CbiX is a cobalamin biosynthesis protein, and the version targeted here comes from Gammaproteobacteria. The site combines a helical face, a neighboring strand and the loop between them, offering a mix of hydrophobic surface, charged side chains and backbone groups.

The target sequence, which may be a single domain of the protein, is: MNILLLIAHGSRREESNLEIESLVKKITSLNNEEFDSVIHGFLEFASPNIEEAIQKCSDMGASSVTILPYFLSAGVHITRDIPEEISKAYAKNPNLKIKIANYFGSRDEIAEILIKTALDIK

The starting design is a 65-residue minibinder: QSLIERMKELLALKNAGEKALEIIAEFWQVSNEEGGDLSEEAHELLRKALAARVAYKKKKEEENQ

Backbone model:
């Protein structure tokens, strides 16, 4: 079983966290052949946190988890905080194969998406 | 020099606790390069880095009290 785990920062503003949940539902509906399930987790301020999300992957019977940081830019959270939190959870579940993808904002395609977004004011 | 050897060198430093997060980042680079099939040596280095991080944070908290 191969799981995609989308990690977002999290927010005290619940509406922001609900947007992440809605995004996971959209990804799940894309009928991909690479991931058997898509779930989310938060670095701060909301549940599930990273430890809870990785534990959920284990409880679901996952053999492999690909972690995708849902961040537009690299900072201390991407380079240090998220790897540290993943490592603490992984130490409790060492049979999981964990891969950490590059953060979403690192894709070159972002430049075109930004232009299209700016032009679609309607 | 391999990433495993670099992790060992950082852990041998007197300031390994300050370097623990760099060691952890190197661990996940190794995991990605090996397709998630990590050796027992890599797991041990991760455990040592996590322990060094915990000890360092406790020491910093005590110094600030």
């Amino acid at each position: 079983m191969n799981i995609l785990l989308l990690i977002a920062h999290g927010s005290r503003r619940e509406e922001s966290n609900l947007e992440i949940e809605s995004l996971v539902k959209k990804i799940t509906s894309l009928n991909n052949e690479e991931f058997d399930s898509v779930i989310h987790g938060f670095l701060e301020f909301a549940s599930p946190n990273i430890e809870e999300a990785i534990q959920k992957c284990s409880d679901m019977g996952a053999s492999s988890v690909t972690i995708l940081p849902y961040f537009l830019s690299a900072g201390v959270h991407i380079t240090r905080d998220i790897p540290e939190e993943i490592s603490k959870a992984y130490a409790k579940n060492p049979n999981l194969k964990i891969k950490i993808a590059n953060y979403f904002g690192s894709r070159d395609e972002i430049a075109e998406i930004l232009i299209k977004t700016a032009l679609d004011i309607k | 020099q391999s990433l495993i050897e670099r992790m060992k060198e950082l852990l041998a430093l007197k300031n390994a606790g300050e370097k623990a997060l760099e060691i952890i980042a190197e661990f996940w680079q190794v995991s990605n390069e090996e397709g998630g099939d990590l050796s027992e040596e890599a797991h041990e280095l991760l455990r040592k880095a996590l322990a060094a991080r915990v000890a360092y944070k406790k020491k910093k908290e005590e110094e600030n009290q």

All structures and binding effects here are computational predictions, with no experimental measurements behind them.

Residues numbered up to 65 below belong to the binder, and higher numbers belong to the target. At the start, the binder's second helix lays L21, I24, F27 and W28 against the target, while N32 hydrogen bonds to the backbone of I100. In the following loop, D37 pairs with the target's K97 and L38 rests on Y90. The third helix contributes H43, L46, L50 and R53. Each variant is compared with the parent sequence, meaning the best design up to that point.

What happens with L50S, in the binder's third helix? The replacement is predicted to be neutral, and the parent sequence stays. Leucine lies against the target's S87 and K88, whereas serine reaches only S87. The binder also shifts, giving up some packing on P83 and Y90 while adding contacts that include a salt bridge from D37 to K99. These gains and losses may roughly cancel.

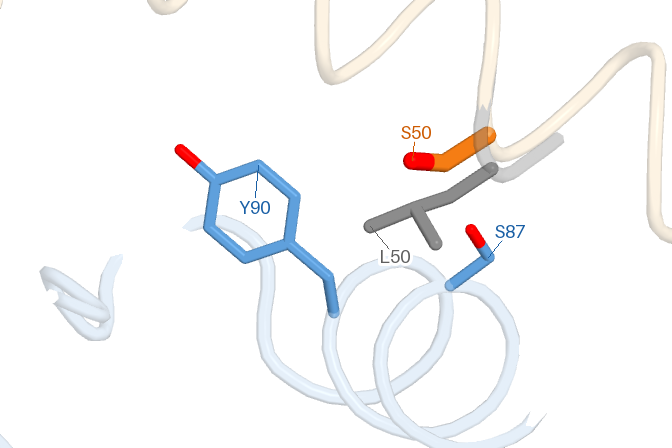
L50S near target S87 and Y90, with the old binder laid onto the new pose, the old side chain in gray, the new one in orange and target residues in blue. These views use one predicted model apiece and draw its polar contacts as dashes; the text counts only contacts that most of the models share.

How does W28F, in the second helix, fare? It ranks lower. The tryptophan sits among the target's P83, I86, S87, Y90, I98 and I100, spanning helix and strand, and hydrogen bonds to S87. Phenylalanine is smaller and has no side-chain donor, which may matter, but the variant cannot be placed reliably on the target, so its contacts are unknown.

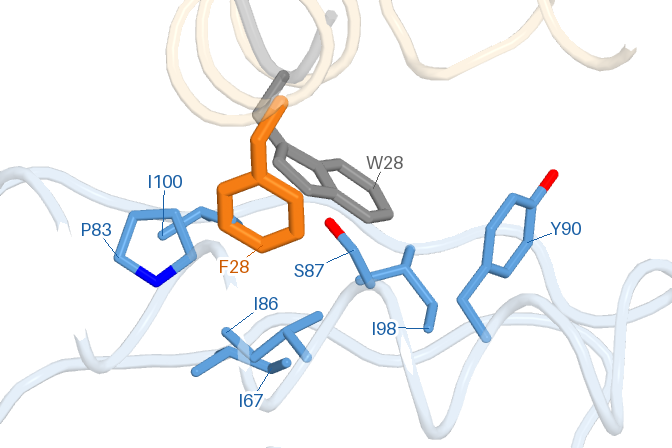
W28F laid onto the earlier design's pose, with target I67, P83, I86, S87, Y90, I98 and I100.

What about W28I at the same position? This variant is predicted to bind worse, and again no dependable binding arrangement emerges. Isoleucine is hydrophobic, but it is short and branched where tryptophan is broad and flat. Hydrophobic character alone is apparently not enough to bridge the target's helix and strand, and W28 stays.

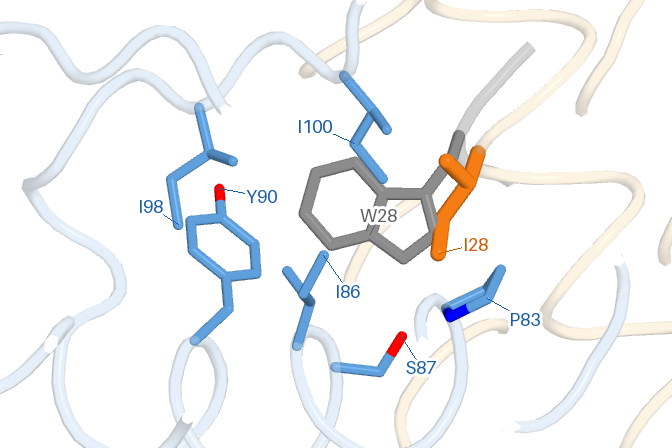
W28I laid onto the earlier design's pose, with target P83, I86, S87, Y90, I98 and I100.

What comes of combining A25L in the second helix with L46A in the third? The pair is predicted to diminish binding and is set aside. In the parent sequence, A25 only grazes the target's T79, while L46 covers S87 and Y90. The variant adds bulk at one spot and removes it at the other, but its position on the target is uncertain, and this result alone cannot separate the two effects.

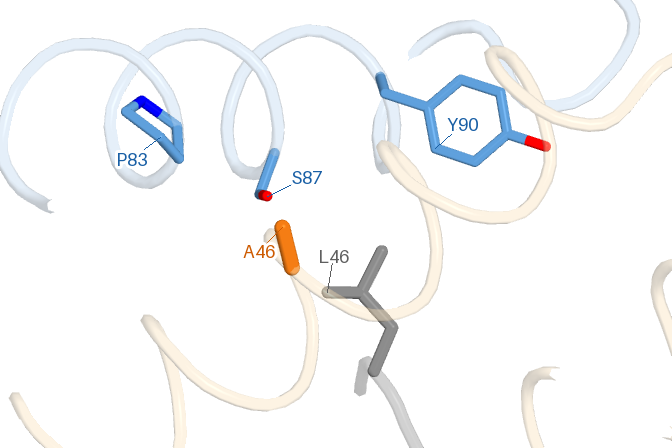
L46A, with the variant laid onto the earlier design's pose beside target P83, S87 and Y90.

How does the second helix respond to L21P? The variant ranks higher and becomes the parent sequence. Leucine touches the target's R80 and E84, and proline keeps only R80. Elsewhere, the binder's K57 gains a salt bridge to E84, while W28 loses its packing against S87. Proline often disturbs helices, but here its compact ring may let the binder settle in a way that favors the new charge pair.

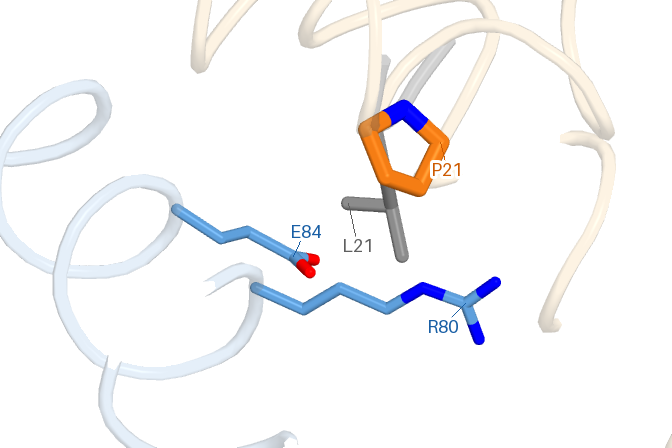
L21P beside target R80 and E84.

What does A25L do by itself? It is predicted to boost binding and is carried forward. Where alanine hardly reaches the target's T79, leucine lies against both T79 and P83, and W28 regains its packing on S87. The larger side chain probably fills a gap over the target helix. That casts suspicion on L46A in the earlier pair, although the parent sequence now also has P21.

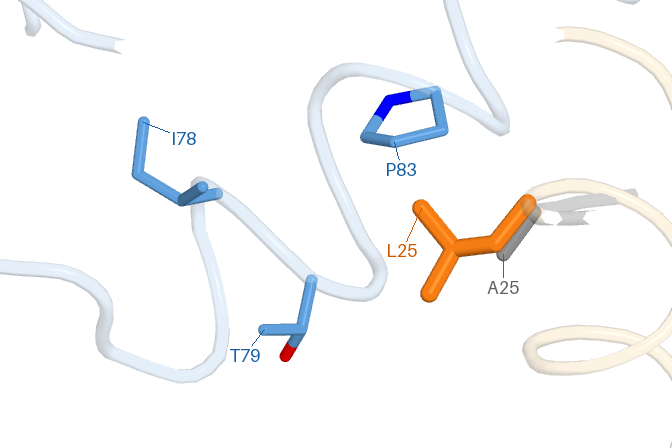
A25L facing target I78, T79 and P83.

And if that position changes again, with L25H? The replacement is predicted to be deleterious, so leucine remains. Histidine still meets the target's T79 and P83, and the backbone of G35 gains a hydrogen bond to K97. However, F27 leaves Y90, N32 comes off K99, and S31 loses its hydrogen bond to the I98 backbone. A flat, polar ring may suit this patch less well and unsettle more distant contacts.

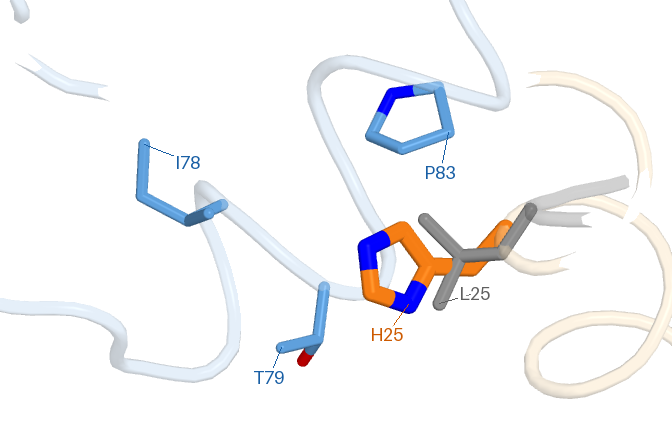
L25H facing target I78, T79 and P83.

What is the effect of I24T, one residue earlier in the helix? This variant is predicted to bind far worse. Isoleucine presses against the target's P83 and E84, while threonine only skims those residues and S87. The binder's L25 also loses P83, and N32 loses K99. Threonine keeps the branched shape but is smaller and polar, suggesting that nonpolar bulk here helps seat the whole helix.

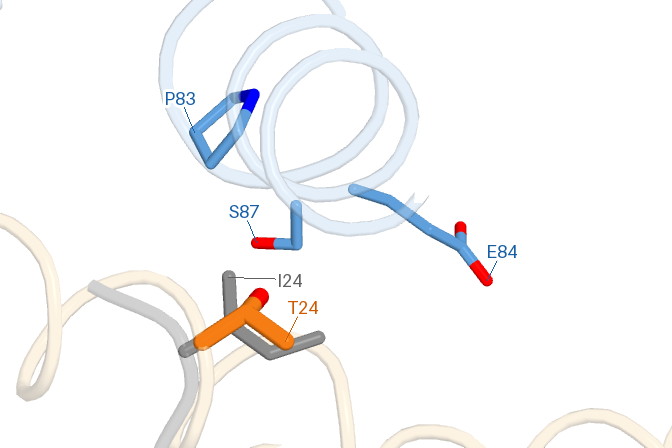
I24T with target P83, E84 and S87.

How do N32D in the second helix and L38V in the loop perform together? They rank much lower. Asparagine rests on the target's K99 and hydrogen bonds to the I100 backbone, whereas aspartate holds no lasting contact, perhaps because it lacks the amide's hydrogen bond donor. The shorter valine nearly loses Y90. In addition, W28 stops packing on S87, and K57 approaches the like-charged K88. Neither replacement can be blamed alone.

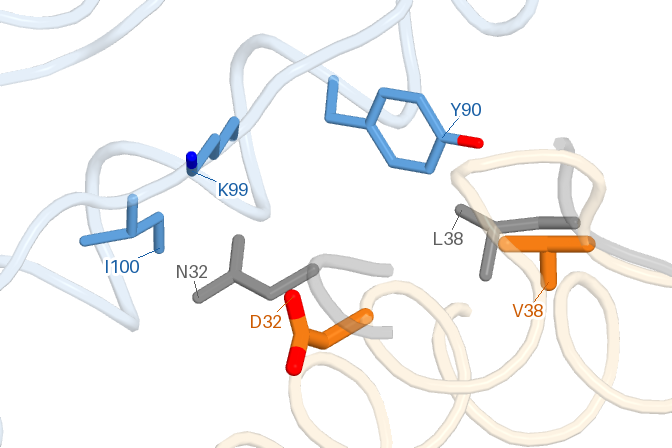
N32D and L38V with target Y90, K99 and I100.

What does D37Y do in the binder's loop? It is predicted to destabilize the complex. Tyrosine still lies along the target's K97 but cannot form aspartate's salt bridge. Packing of L25 on P83 and of W28 on S87 also disappears, as does the hydrogen bond from S31 to I98. The spread of these losses suggests that a bulky ring here alters how the binder sits.

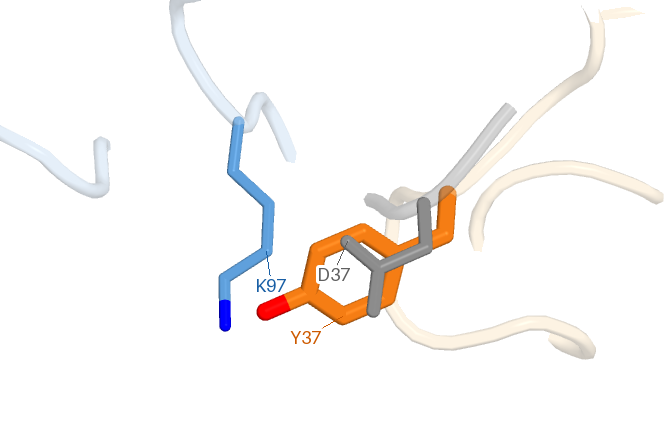
D37Y next to target K97.

How does D37Q compare with the parent sequence? It ranks lower, and aspartate is retained. Glutamine makes only glancing contact with the target's K97, with no salt bridge, while L25 loses P83 and L38 loses Y90. Both glutamine and tyrosine remove a charge and lengthen the side chain, so the trouble could be size as much as charge.

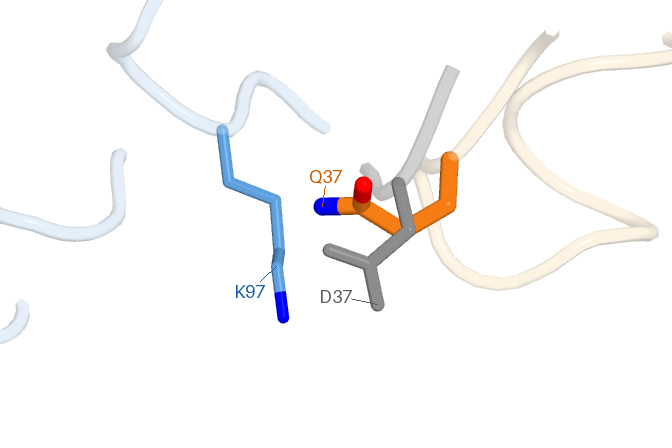
D37Q next to target K97.

What follows from H43K, in the third helix? This replacement is predicted to stabilize the complex and joins the parent sequence. Histidine both touches and hydrogen bonds to the target's Y90. Lysine keeps the packing but bonds to the backbone of P94 instead, while W28 loses its packing on S87. A long, flexible, positive side chain may be a better match for this region, where the target helix gives way to a loop.

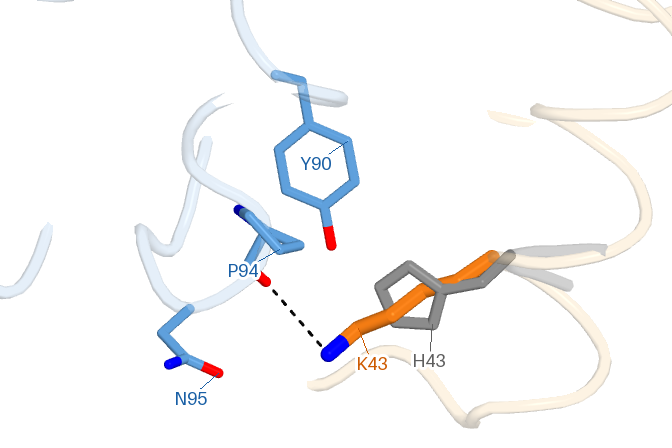
H43K with target Y90, P94 and N95.

Where does S31Y, in the second helix, rank? About level with the parent sequence, which keeps serine. Tyrosine preserves the hydrogen bond to the target's I98 backbone and adds packing on Y90 and I98, while W28 gains P83 and G35 bonds to K97. Against that, D37 loses its hold on K97, L25 leaves P83, and K57 nears the positive K88. The extra contact seems to be paid for elsewhere.

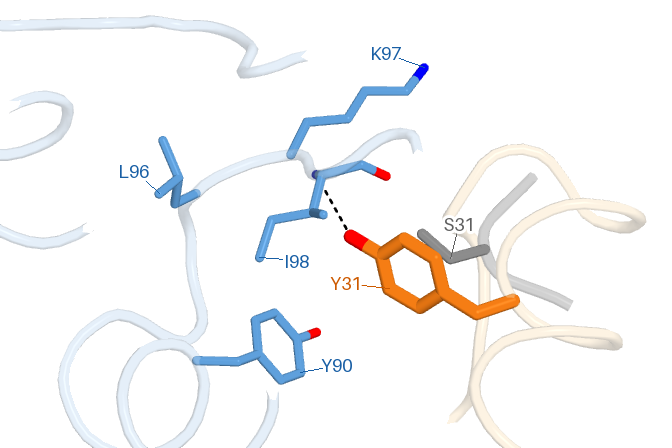
S31Y among target Y90, L96, K97 and I98.

What happens when the loop takes both D37N and L38P? The pair is predicted to be beneficial, and both are carried forward. Asparagine stays against the target's K97 without the salt bridge, and proline only brushes Y90, where leucine sits firmly. These contacts do not explain the gain. Proline might steady the loop, though neither replacement is tested alone. The salt bridge is evidently dispensable in this setting, with a side chain of aspartate's size in place.

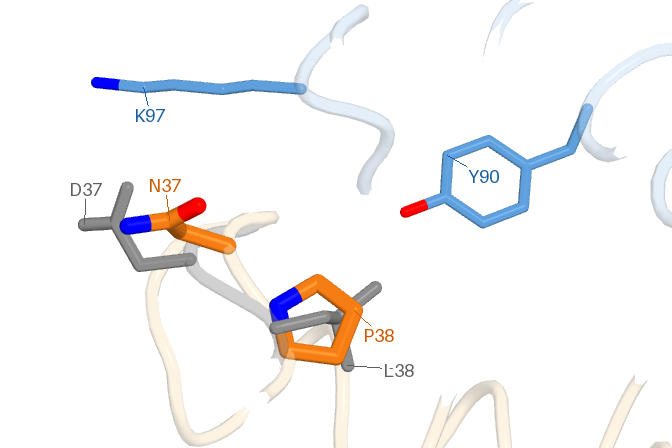
D37N and L38P beside target Y90 and K97.

What does V54E bring to the third helix? It is predicted to be neutral and is not adopted. Neither valine nor glutamate makes a persistent contact with the target, which probably explains why exchanging a hydrophobic side chain for a charged one matters so little.

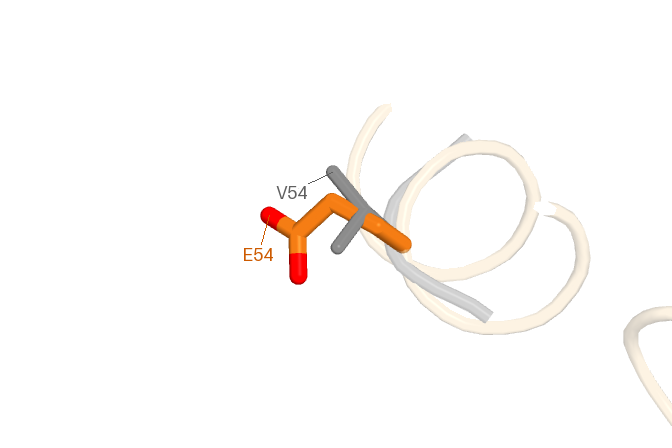
V54E, with no target residue close enough to be drawn.

How do P21I and L25V work out as a pair in the second helix? They are predicted to diminish binding. Isoleucine adds the target's E84 to the R80 contact, but valine scarcely reaches T79 and P83. Although W28 gains P83 and R53 packs against E84, I24 loses E84, S31 loses its bond to I98, and N32 leaves K99. The result fits the earlier preferences for P21 and L25, without showing which matters more.

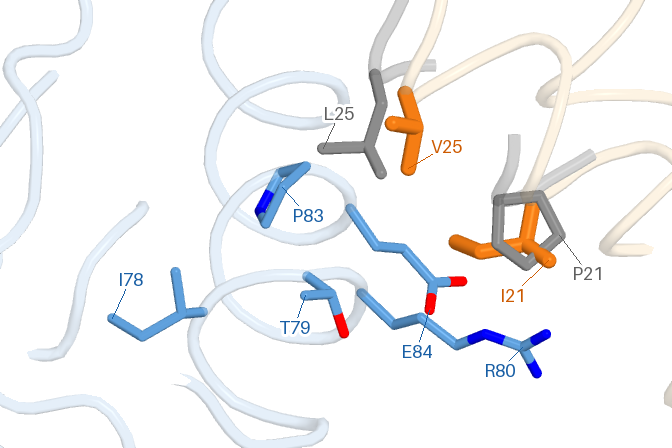
L25V and P21I with target I78, T79, R80, P83 and E84.

What is the outcome of K43R, in the third helix? The ranking is essentially unchanged, and lysine stays. Arginine lacks lysine's hydrogen bond to the target's P94 backbone and has only faint contact with Y90. That bond is therefore unlikely to be the whole reason lysine outranks histidine. The length and charge shared by lysine and arginine may count, but the contacts leave this open.

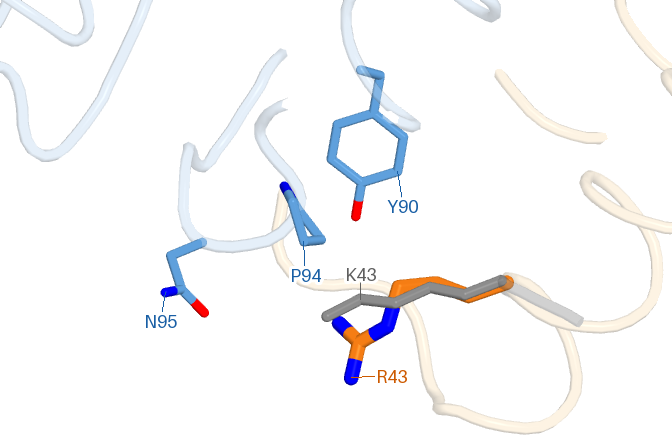
K43R with target Y90, P94 and N95.

What if W28F in the second helix is paired with L46N in the third? The variant ranks far lower. Phenylalanine meets the target's P83, I86, S87 and I100, but gives up tryptophan's reach to Y90 and I98 and its hydrogen bond to S87. Asparagine bonds to S87 in place of leucine's packing on S87 and Y90. Meanwhile, L25 lifts off T79 and P83, and K43 loses its bond to P94. Thinner hydrophobic coverage is a plausible cause, though the share due to L46N is unknown.

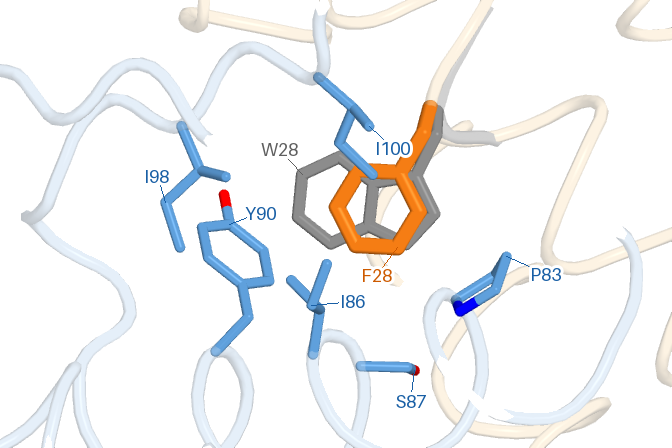
W28F among target P83, I86, S87, Y90, I98 and I100.

How does G36Q affect the binder's loop? It is predicted to be deleterious. Glycine forms a backbone-to-backbone hydrogen bond with the target's I98, which glutamine trades for packing on I98 and K99. W28, P38 and K43 gain some packing, but I24 loses E84, L25 loses P83, and S31 loses its own bond to I98. Glycine may allow a loop shape that brings the backbone close to the target strand.

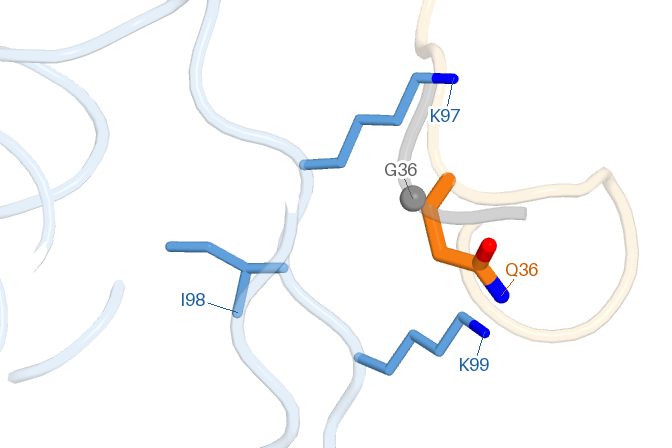
G36Q beside target K97, I98 and K99.

The best design overall carries L21P, A25L, D37N, L38P and H43K. It ranks far higher than the start, and its interface is predicted with confidence.

Its sequence is: QSLIERMKELLALKNAGEKAPEIILEFWQVSNEEGGNPSEEAKELLRKALAARVAYKKKKEEENQ

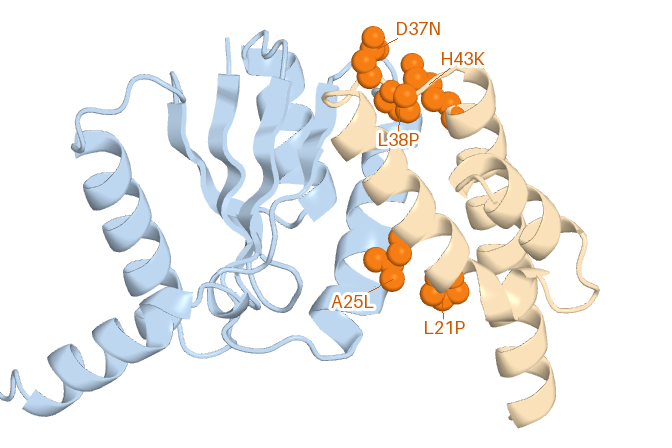
The whole final complex, with the target in pale blue, the binder in pale orange and the side chains that differ from the start as orange spheres.

The predictions favor a binder that covers the target helix with nonpolar side chains while hydrogen bonding to the adjacent strand. At the center is the binder's W28, whose broad ring reaches I86, Y90, I98 and I100 and bonds to S87. Around it, they favor a compact proline at 21 against R80, isoleucine at 24 and leucine at 25 over the P83 region, and leucine at 46 on S87 and Y90, with F27 also resting on Y90.

Along the strand, the preferred design uses S31, N32 and G36 to bond with the target backbone at I98 and I100, followed by a short side chain at 37 paired with proline at 38. Lysine or arginine serves at 43, and R53 and K57 supply positive partners for the target's E84. Positions 31, 50 and 54 tolerate the replacements tried. The predictions argue against shrinking W28, putting polar side chains at 24 or 25, and adding bulk at 36 or 37. With less certainty, because these replacements come in pairs, they also disfavor an acid at 32 and a small or polar side chain at 46.